# Tuning a minibinder against phosphoglycerate mutase

The target is the 2,3-diphosphoglycerate-dependent phosphoglycerate mutase from Eubacteriales, and the binder is a 72-residue miniprotein. All structures and binding effects here are computed, not measured.

Target sequence: MKLYVTRHGQTQYNIEVRICGRANVRLTEKGISQAHELAQSMQDTDVDLIISSPLVRAKETADIVGAAIGVPVEVDDRLAERDYGVIDGTYEGTPGFMEQWVQFGYQYPEGESLLKVVQRVYNFLDDIKQRYADKKVMVISHGGVCRVINSYFESLDNEDFFKFNLGNCKVLQYDL

Starting design: QEDFEEAKERLMERYEEEREALYEELMETDDDEEKEDLAEELDELKGEFAGELFRLIQEHQRRRGRDGMRRR

Co-folded model of the target and the binder:
Amino acid sequence: MKLYVTRHGQTQYNIEVRICGRANVRLTEKGISQAHELAQSMQDTDVDLIISSPLVRAKETADIVGAAIGVPVEVDDRLAERDYGVIDGTYEGTPGFMEQWVQFGYQYPEGESLLKVVQRVYNFLDDIKQRYADKKVMVISHGGVCRVINSYFESLDNEDFFKFNLGNCKVLQYDL
Amino acid sequence: QEDFEEAKERLMERYEEEREALYEELMETDDDEEKEDLAEELDELKGEFAGELFRLIQEHQRRRGRDGMRRR
Repeated sequence: MKLYVTRHGQTQYNIEVRICGRANVRLTEKGISQAHELAQSMQDTDVDLIISSPLVRAKETADIVGAAIGVPVEVDDRLAERDYGVIDGTYEGTPGFMEQWVQFGYQYPEGESLLKVVQRVYNFLDDIKQRYADKKVMVISHGGVCRVINSYFESLDNEDFFKFNLGNCKVLQYDL
Repeated sequence: QEDFEEAKERLMERYEEEREALYEELMETDDDEEKEDLAEELDELKGEFAGELFRLIQEHQRRRGRDGMRRR
């Protein structure tokens, strides 16, 4: 199957450099514009369906794209961004954040570890590989999830894993 | 061991300094296009420093492994 992976459009938390996990932040006007540009770029790809994170910023992006290219949008909870728990919405520059962020097993209070994100995202990928074997699927999710999806397809050391960055509404393509 | 903690502290201080400079620029500009560029630079900076932190940790662990083997 063919897999297209993208990150939701810009939100206010992206501009404010806030940790954006499960907080249900909406797209900015620029984020909406990015979603329309993404939709235009997907017109010729013959995507069969879109699978979106349940979070509003991803769902809004998916709905704009789905309406424009004429395909159904489904939601899968396994595509939600990492749950940062009690630190969600705080400034990323808070001391200690980076040291915790690079630890695969660290679980933020009331949140989840990166290992948990890998577990649910890899489970999702294995599932859609079986369910949509001959389909072209577009996934709309978040920066952290897109990094995890990339690691399913690419052999990376830890440095390259964390250096991975996918811009808002930018698209990567994989053979799954 | 003592060099690792000092090196890590210097690395994180560098990251903190560079991040704050970009964040200050982002908060001072009224240009939406410039805001977008600066936000992207902050994401890239985070990834680069995370990668450097892992490299430093790996070097520290490799040195501890060599020291342990020499004692055996």

The binder meets the target with two helices. On helix 1, Met12 and Tyr15 rest against target Met98, while Tyr23 and Leu26 cover target Ile15 to Val17. Helix 2 runs from a salt bridge between its Glu36 and target Lys30, past target Trp101, to a charged patch formed by target Glu159 and Lys163.

Each round applies swaps to the incumbent, the best design so far.

## Round 1: p.Tyr15Phe, p.Ala39Arg, p.Arg55Lys

Binder Tyr15 leans on target Met98, Ala39 grazes target Asn14, and Arg55 pairs with target Glu159 near the like-charged Lys163. Bottom line on these swaps: predicted binding is about the same, so the incumbent stays.

Lys55 keeps the salt bridge and avoids the like charge, but Phe15 loosens against Met98 and Arg39 only brushes the target. Small effects may cancel.

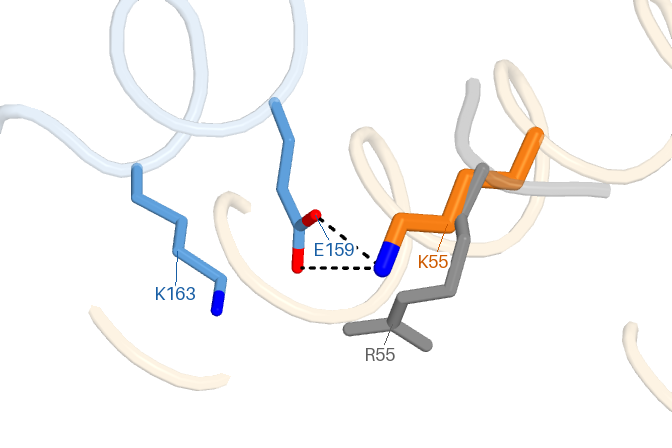
The p.Arg55Lys swap beside target Glu159 and Lys163, with the old side chain gray, the new one orange and target residues blue. Here and below, any dashes link polar atoms that lie close in one sampled model; a bond that most other predictions lack is treated as absent in the text.

## Round 2: p.Arg55Lys, p.Gln61Lys

On helix 2, Arg55 bridges to target Glu159, while Gln61 has no lasting partner. What happens to predicted binding is that it stays put, and neither swap is kept.

This time Lys55 touches Glu159 without a salt bridge, suggesting that the pairing is dispensable. Lys61 stays unengaged.

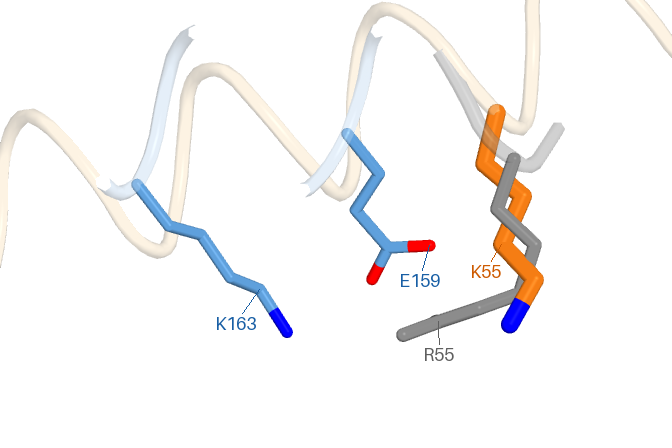
The p.Arg55Lys swap with target Glu159 and Lys163.

## Round 3: p.Glu20Asp, p.Gly47Phe, p.Glu48Asp

Binder Glu20 has no stable contact, Gly47 skims target Phe162 and Lys163, and Glu48 pairs with that lysine. Following these swaps, modelled binding is essentially unaltered, and the incumbent stands.

Asp20 hydrogen-bonds to target Tyr91, and Phe47 reaches target Trp101, Arg147, Lys163 and Asn165. The shorter Asp48 loses its salt bridge, which may offset those additions.

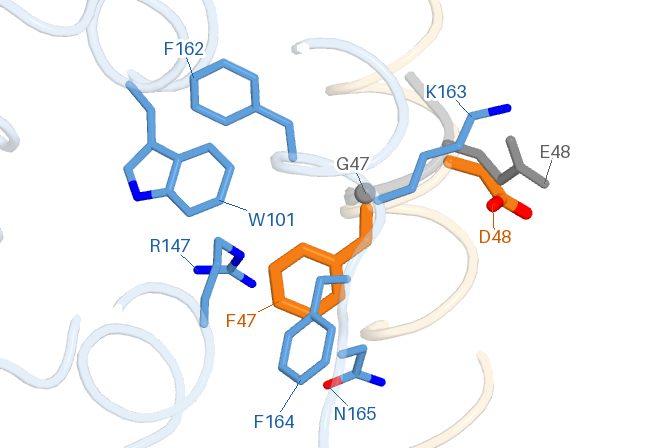
The p.Gly47Phe and p.Glu48Asp swaps near target Trp101, Arg147, Lys163 and Asn165.

## Round 4: p.Asp43Thr

Asp43, on helix 2, forms a salt bridge with target Arg7. Following this swap, the binder is expected to hold about as tightly as the incumbent, which remains.

Thr43 rests on target Asn165 instead, apparently an even trade.

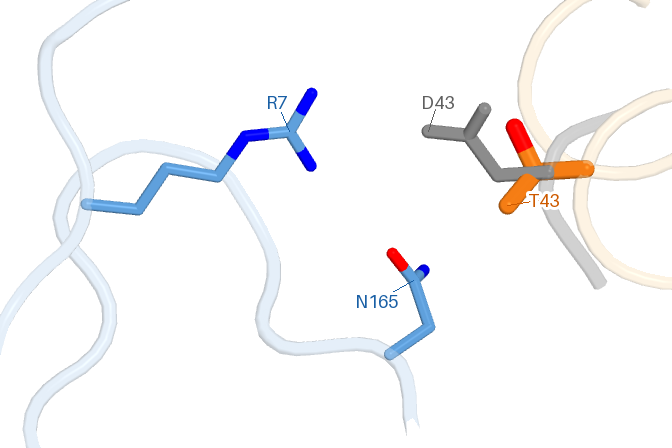
The p.Asp43Thr swap with target Arg7 and Asn165.

## Round 5: p.Glu16Tyr

The binder's Glu16, on helix 1, just reaches target Pro95. For predicted binding, this swap is beneficial, and it joins the incumbent.

Tyr16 finds no steady partner, but binder Arg19 gains a salt bridge to target Glu92. The benefit may be indirect, perhaps from removing negative charge near an acidic loop.

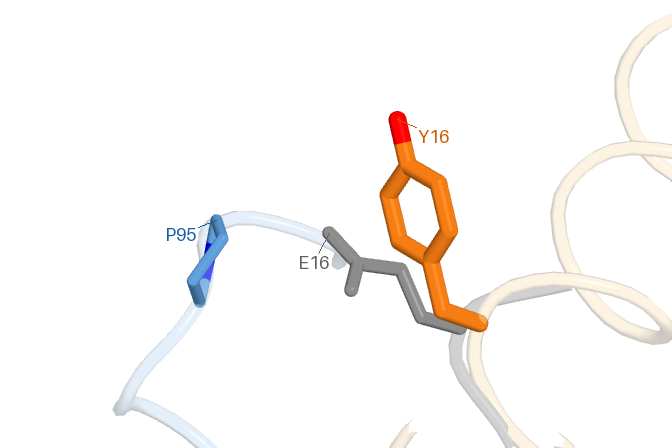
The p.Glu16Tyr swap beside target Pro95.

## Round 6: p.Tyr15Phe

Next door, binder Tyr15 lies against target Met98. According to the prediction, this variant binds worse than the incumbent, so tyrosine stays.

No reliable bound arrangement emerges, so contacts cannot explain the drop. The hydroxyl seems to matter in this setting, although its removal is tolerated alongside other swaps in round 1.

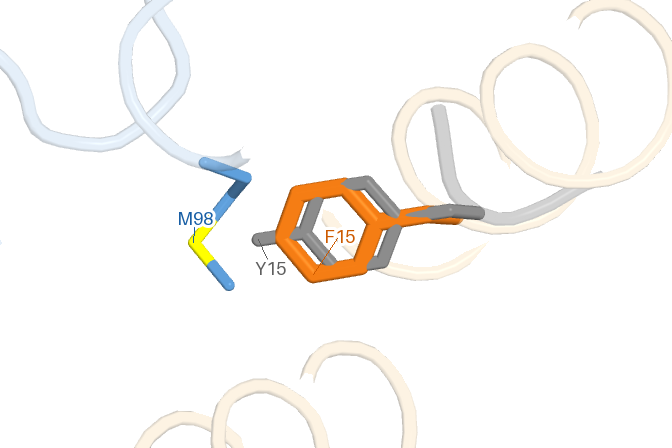
The p.Tyr15Phe swap beside target Met98.

## Round 7: p.Arg19Phe

Arg19, on helix 1, lies along target Glu92 and Gly93, pairing with the glutamate. Bottom line on p.Arg19Phe: improved predicted binding, and a new incumbent.

Phe19 covers both residues plus target Val17 and Tyr91, while binder Tyr16 gains a hydrogen bond to the backbone of target Phe97. A broad, nonpolar ring probably suits this surface better than a flexible, charged chain.

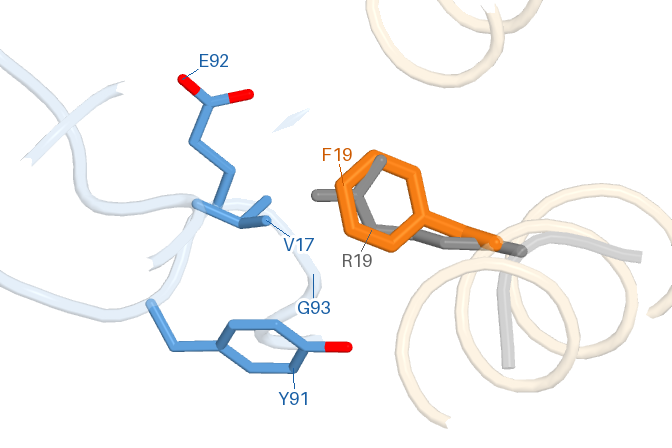
The p.Arg19Phe swap with target Val17, Tyr91, Glu92 and Gly93.

## Round 8: p.Glu25Arg, p.Ala39Arg, p.Lys46Phe

Binder Glu25 is unengaged, and Ala39 grazes target Asn14. Binder Lys46 pairs with target Glu92 while lying across Met98 and Trp101. With these swaps, computed binding goes up, and all three carry forward.

Phe46 nestles against target Phe97, Met98 and Trp101. Arg39 takes over the Glu92 salt bridge and hydrogen-bonds to the Asn14 backbone, while Arg25 stays free. Dividing lysine's nonpolar and ionic jobs between two residues plausibly helps, but no single swap can be credited.

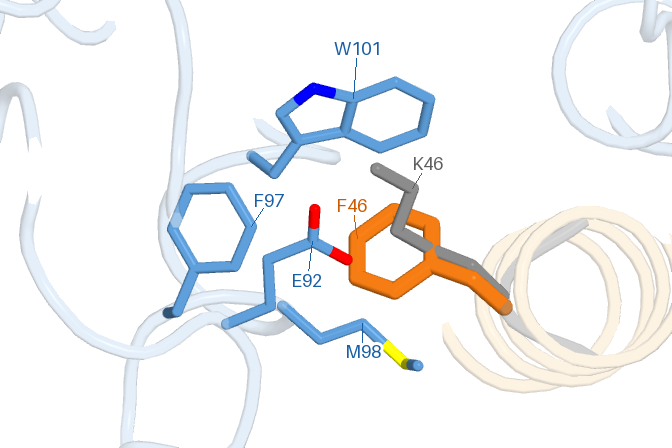
The p.Lys46Phe swap with target Glu92, Phe97, Met98 and Trp101.

## Round 9: p.Glu36Asp

Glu36, early in helix 2, now hydrogen-bonds to target Gln10 and Gln34. Following this swap, predicted binding is sharply reduced, and glutamate stays.

Asp36 trades both bonds for a salt bridge to target Lys30, and binder Tyr16 slips off target Gly93. The charge is unchanged, so shorter reach is the likely problem, though the contacts hardly explain so large a loss.

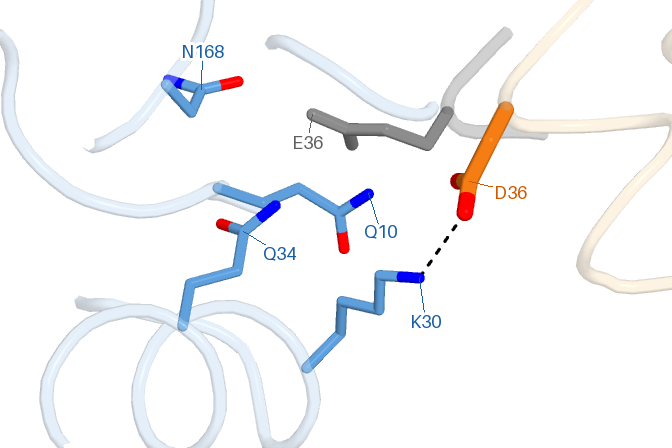
The p.Glu36Asp swap with target Gln10, Lys30 and Gln34.

## Round 10: p.Gly47Met

Binder Gly47 lightly touches target Phe162 and Lys163. With methionine here, the binder is expected to hold about as tightly as before, so the incumbent remains.

Met47 reaches target Trp101, Arg147, Lys163 and Asn165. There is evidently room, but ordering a flexible chain against partly polar neighbors may cost what it earns.

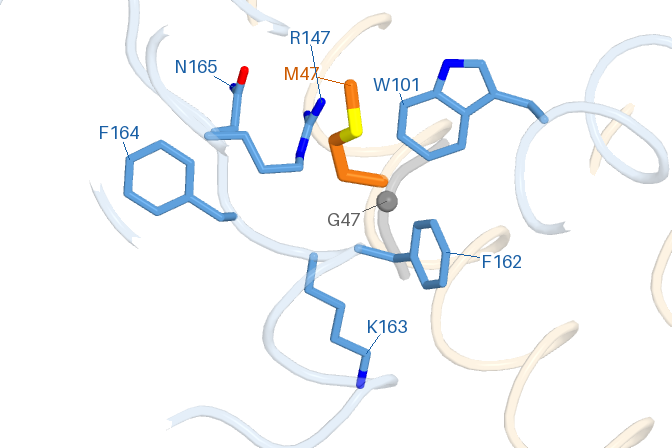
The p.Gly47Met swap near target Trp101, Arg147, Lys163 and Asn165.

## Round 11: p.Glu33Ala

Glu33, on helix 2, has no lasting target contact. For modelled binding, the swap is neutral and is set aside.

Ala33 is equally unengaged, as befits a position outside the interface.

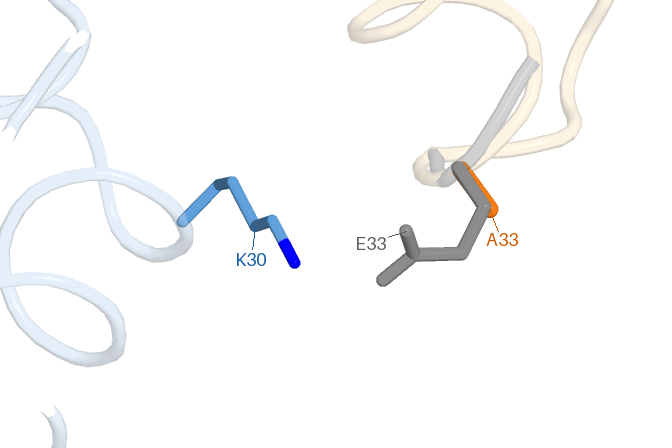
The p.Glu33Ala swap with target Lys30.

## Round 12: p.Glu52Asn

Farther along helix 2, Glu52 also lacks a steady partner. According to the prediction, this variant binds much like the incumbent, which stays.

Asn52 only brushes target Glu159 and Lys163, probably too lightly to matter.

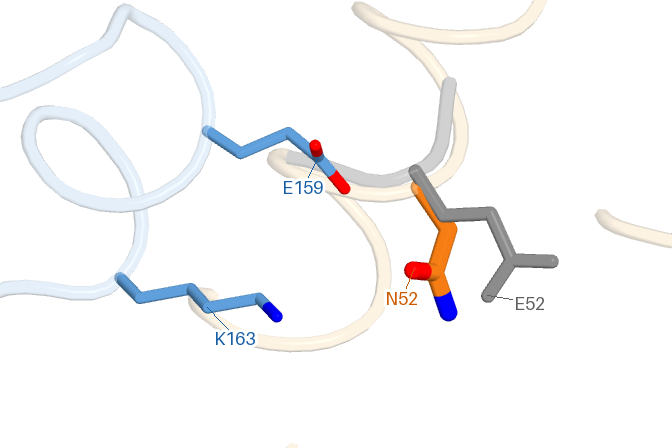
The p.Glu52Asn swap with target Glu159 and Lys163.

## Round 13: p.Ala50Gly

Binder Ala50 tucks its methyl group against target Met98 and Trp101. Bottom line on p.Ala50Gly: predicted binding is largely unaffected, and alanine remains.

Gly50 merely skims target Met98, Val102 and Phe162, suggesting that the methyl contributes little.

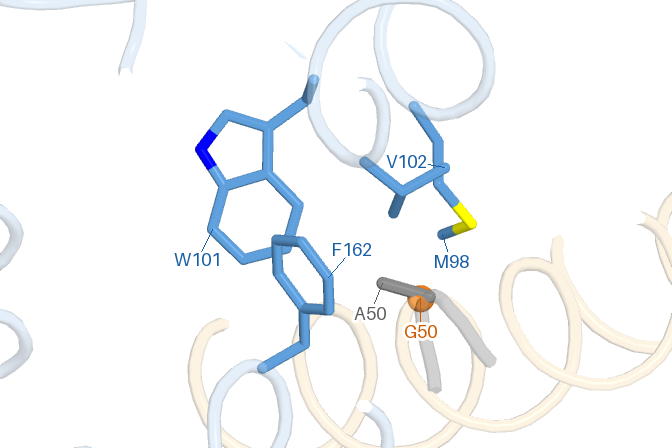
The p.Ala50Gly swap with target Met98, Trp101, Val102 and Phe162.

## Round 14: p.Ala50Lys

The same alanine, against target Met98 and Trp101, now becomes lysine. What happens to predicted binding is that it falls steeply, and the swap is dropped.

The complex has no dependable pose to inspect. Since glycine is tolerated, a long, charged chain probably fits poorly in this tight, nonpolar spot.

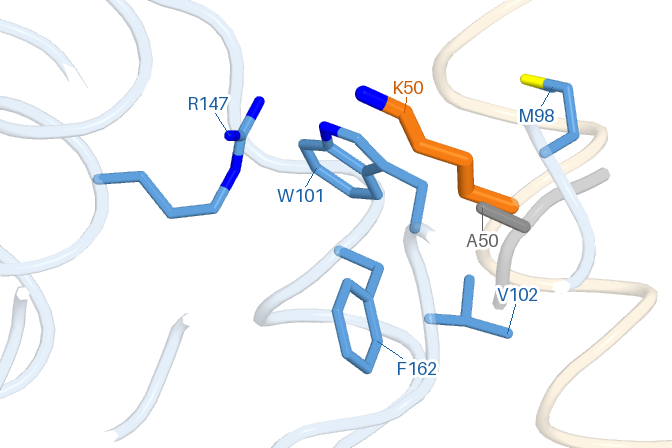
The p.Ala50Lys swap with target Met98, Trp101, Val102, Arg147 and Phe162.

## Round 15: p.Gly47Phe, p.Phe54Ala

Binder Gly47 grazes target Phe162 and Lys163. Two turns along, Phe54 covers target Val102, Phe104, Asn158 and Phe162. Following these swaps, computed binding is enhanced, and both enter the incumbent.

Phe47 lies against target Trp101, Arg147, Lys163 and Asn165, while Ala54 retains Asn158 and Phe162. Binder Glu48 also regains its bridge to Lys163. Relocating the bulk may seat the helix better. Neither swap is tested alone, and larger residues at 47 bring no net gain in rounds 3 and 10, where Phe54 is present.

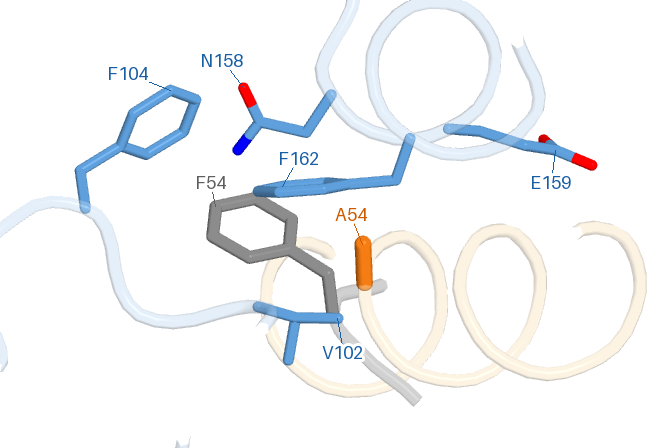
The p.Phe54Ala swap with target Val102, Phe104, Asn158 and Phe162.

## Round 16: p.Glu28Ala, p.Glu44Asp, p.Glu48Asp

Of these binder glutamates, only Glu48 has a steady partner, target Lys163. The variant is expected to bind about as tightly as the incumbent, which holds its place.

Ala28 and Asp44 remain free, Asp48 loses the salt bridge, and binder Arg39 loses its own to target Glu92. Neither pairing appears essential.

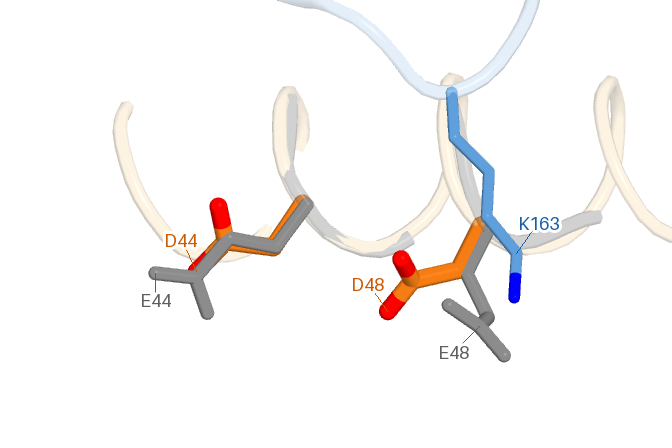
The p.Glu48Asp and p.Glu44Asp swaps with target Lys163.

## Round 17: p.Glu52Arg

Binder Glu52 now grazes target Lys163. For predicted binding, reversing its charge is neutral, and the swap is not kept.

Arg52 brushes target Glu159 instead. The position is probably too peripheral for charge to count.

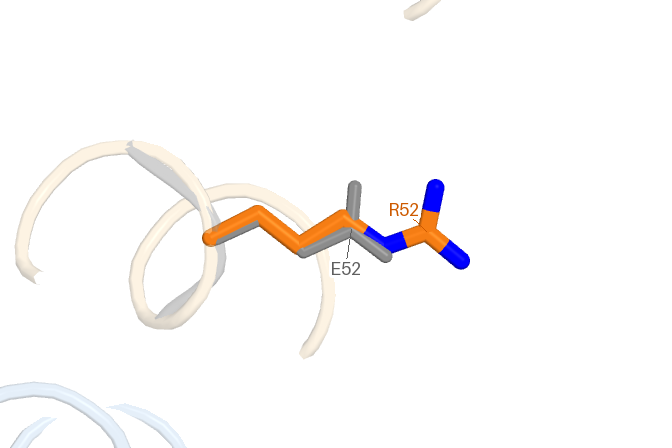
The p.Glu52Arg swap, with no target residue near enough to draw.

## Round 18: p.Lys8Tyr

Lys8, on helix 1, makes no stable target contact. According to the prediction, this variant binds about as well as the incumbent, which stays.

Tyr8 settles against target Glu99, while binder Arg39 shifts from target Asn14 and Glu92 toward Ile15. The extra contact at the rim seems to add little.

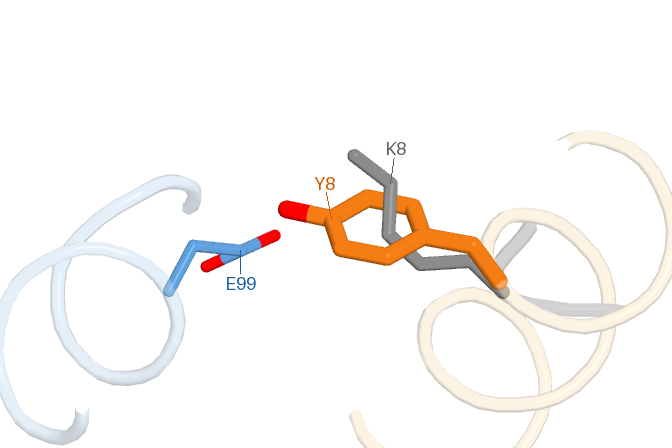
The p.Lys8Tyr swap beside target Glu99.

## The final design

The best design comes from round 15 and is predicted to bind far better than the start. It carries p.Glu16Tyr, p.Arg19Phe, p.Glu25Arg, p.Ala39Arg, p.Lys46Phe, p.Gly47Phe and p.Phe54Ala.

Final sequence: QEDFEEAKERLMERYYEEFEALYERLMETDDDEEKEDLREELDELFFEFAGELARLIQEHQRRRGRDGMRRR

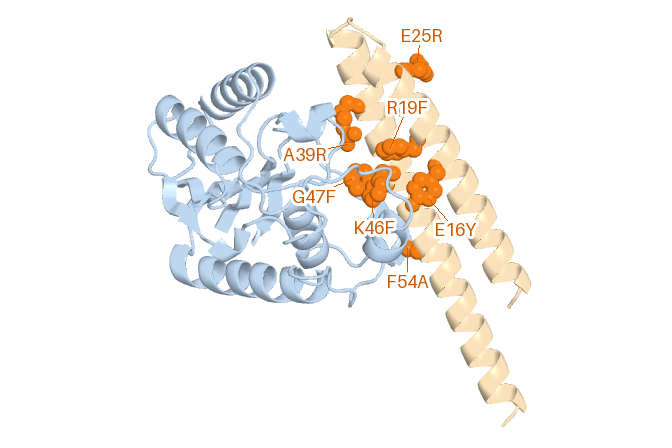
The final complex, with the target pale blue, the binder pale orange and side chains that differ from the start as orange spheres.

## What this target wants

The predictions favor aromatic rings along the target's Tyr91 to Trp101 stretch. On helix 1, that means Tyr15 against target Met98, Tyr16 over target Gly93 and Pro95, and Phe19 by target Val17 and Tyr91.

On helix 2, they favor two combinations. One is Phe46 against target Phe97, Met98 and Trp101, with Arg39 near target Glu92. The other is Phe47 beside target Trp101 and Arg147, with a small Ala54. Binder position 36 does better with glutamate than aspartate, and position 50 suits a small residue.

The changes to avoid, by these predictions, are shortening Glu36, putting lysine at 50 and removing the Tyr15 hydroxyl on its own. Adjusting charged residues at binder positions 33, 48, 52 and 55 makes little computed difference.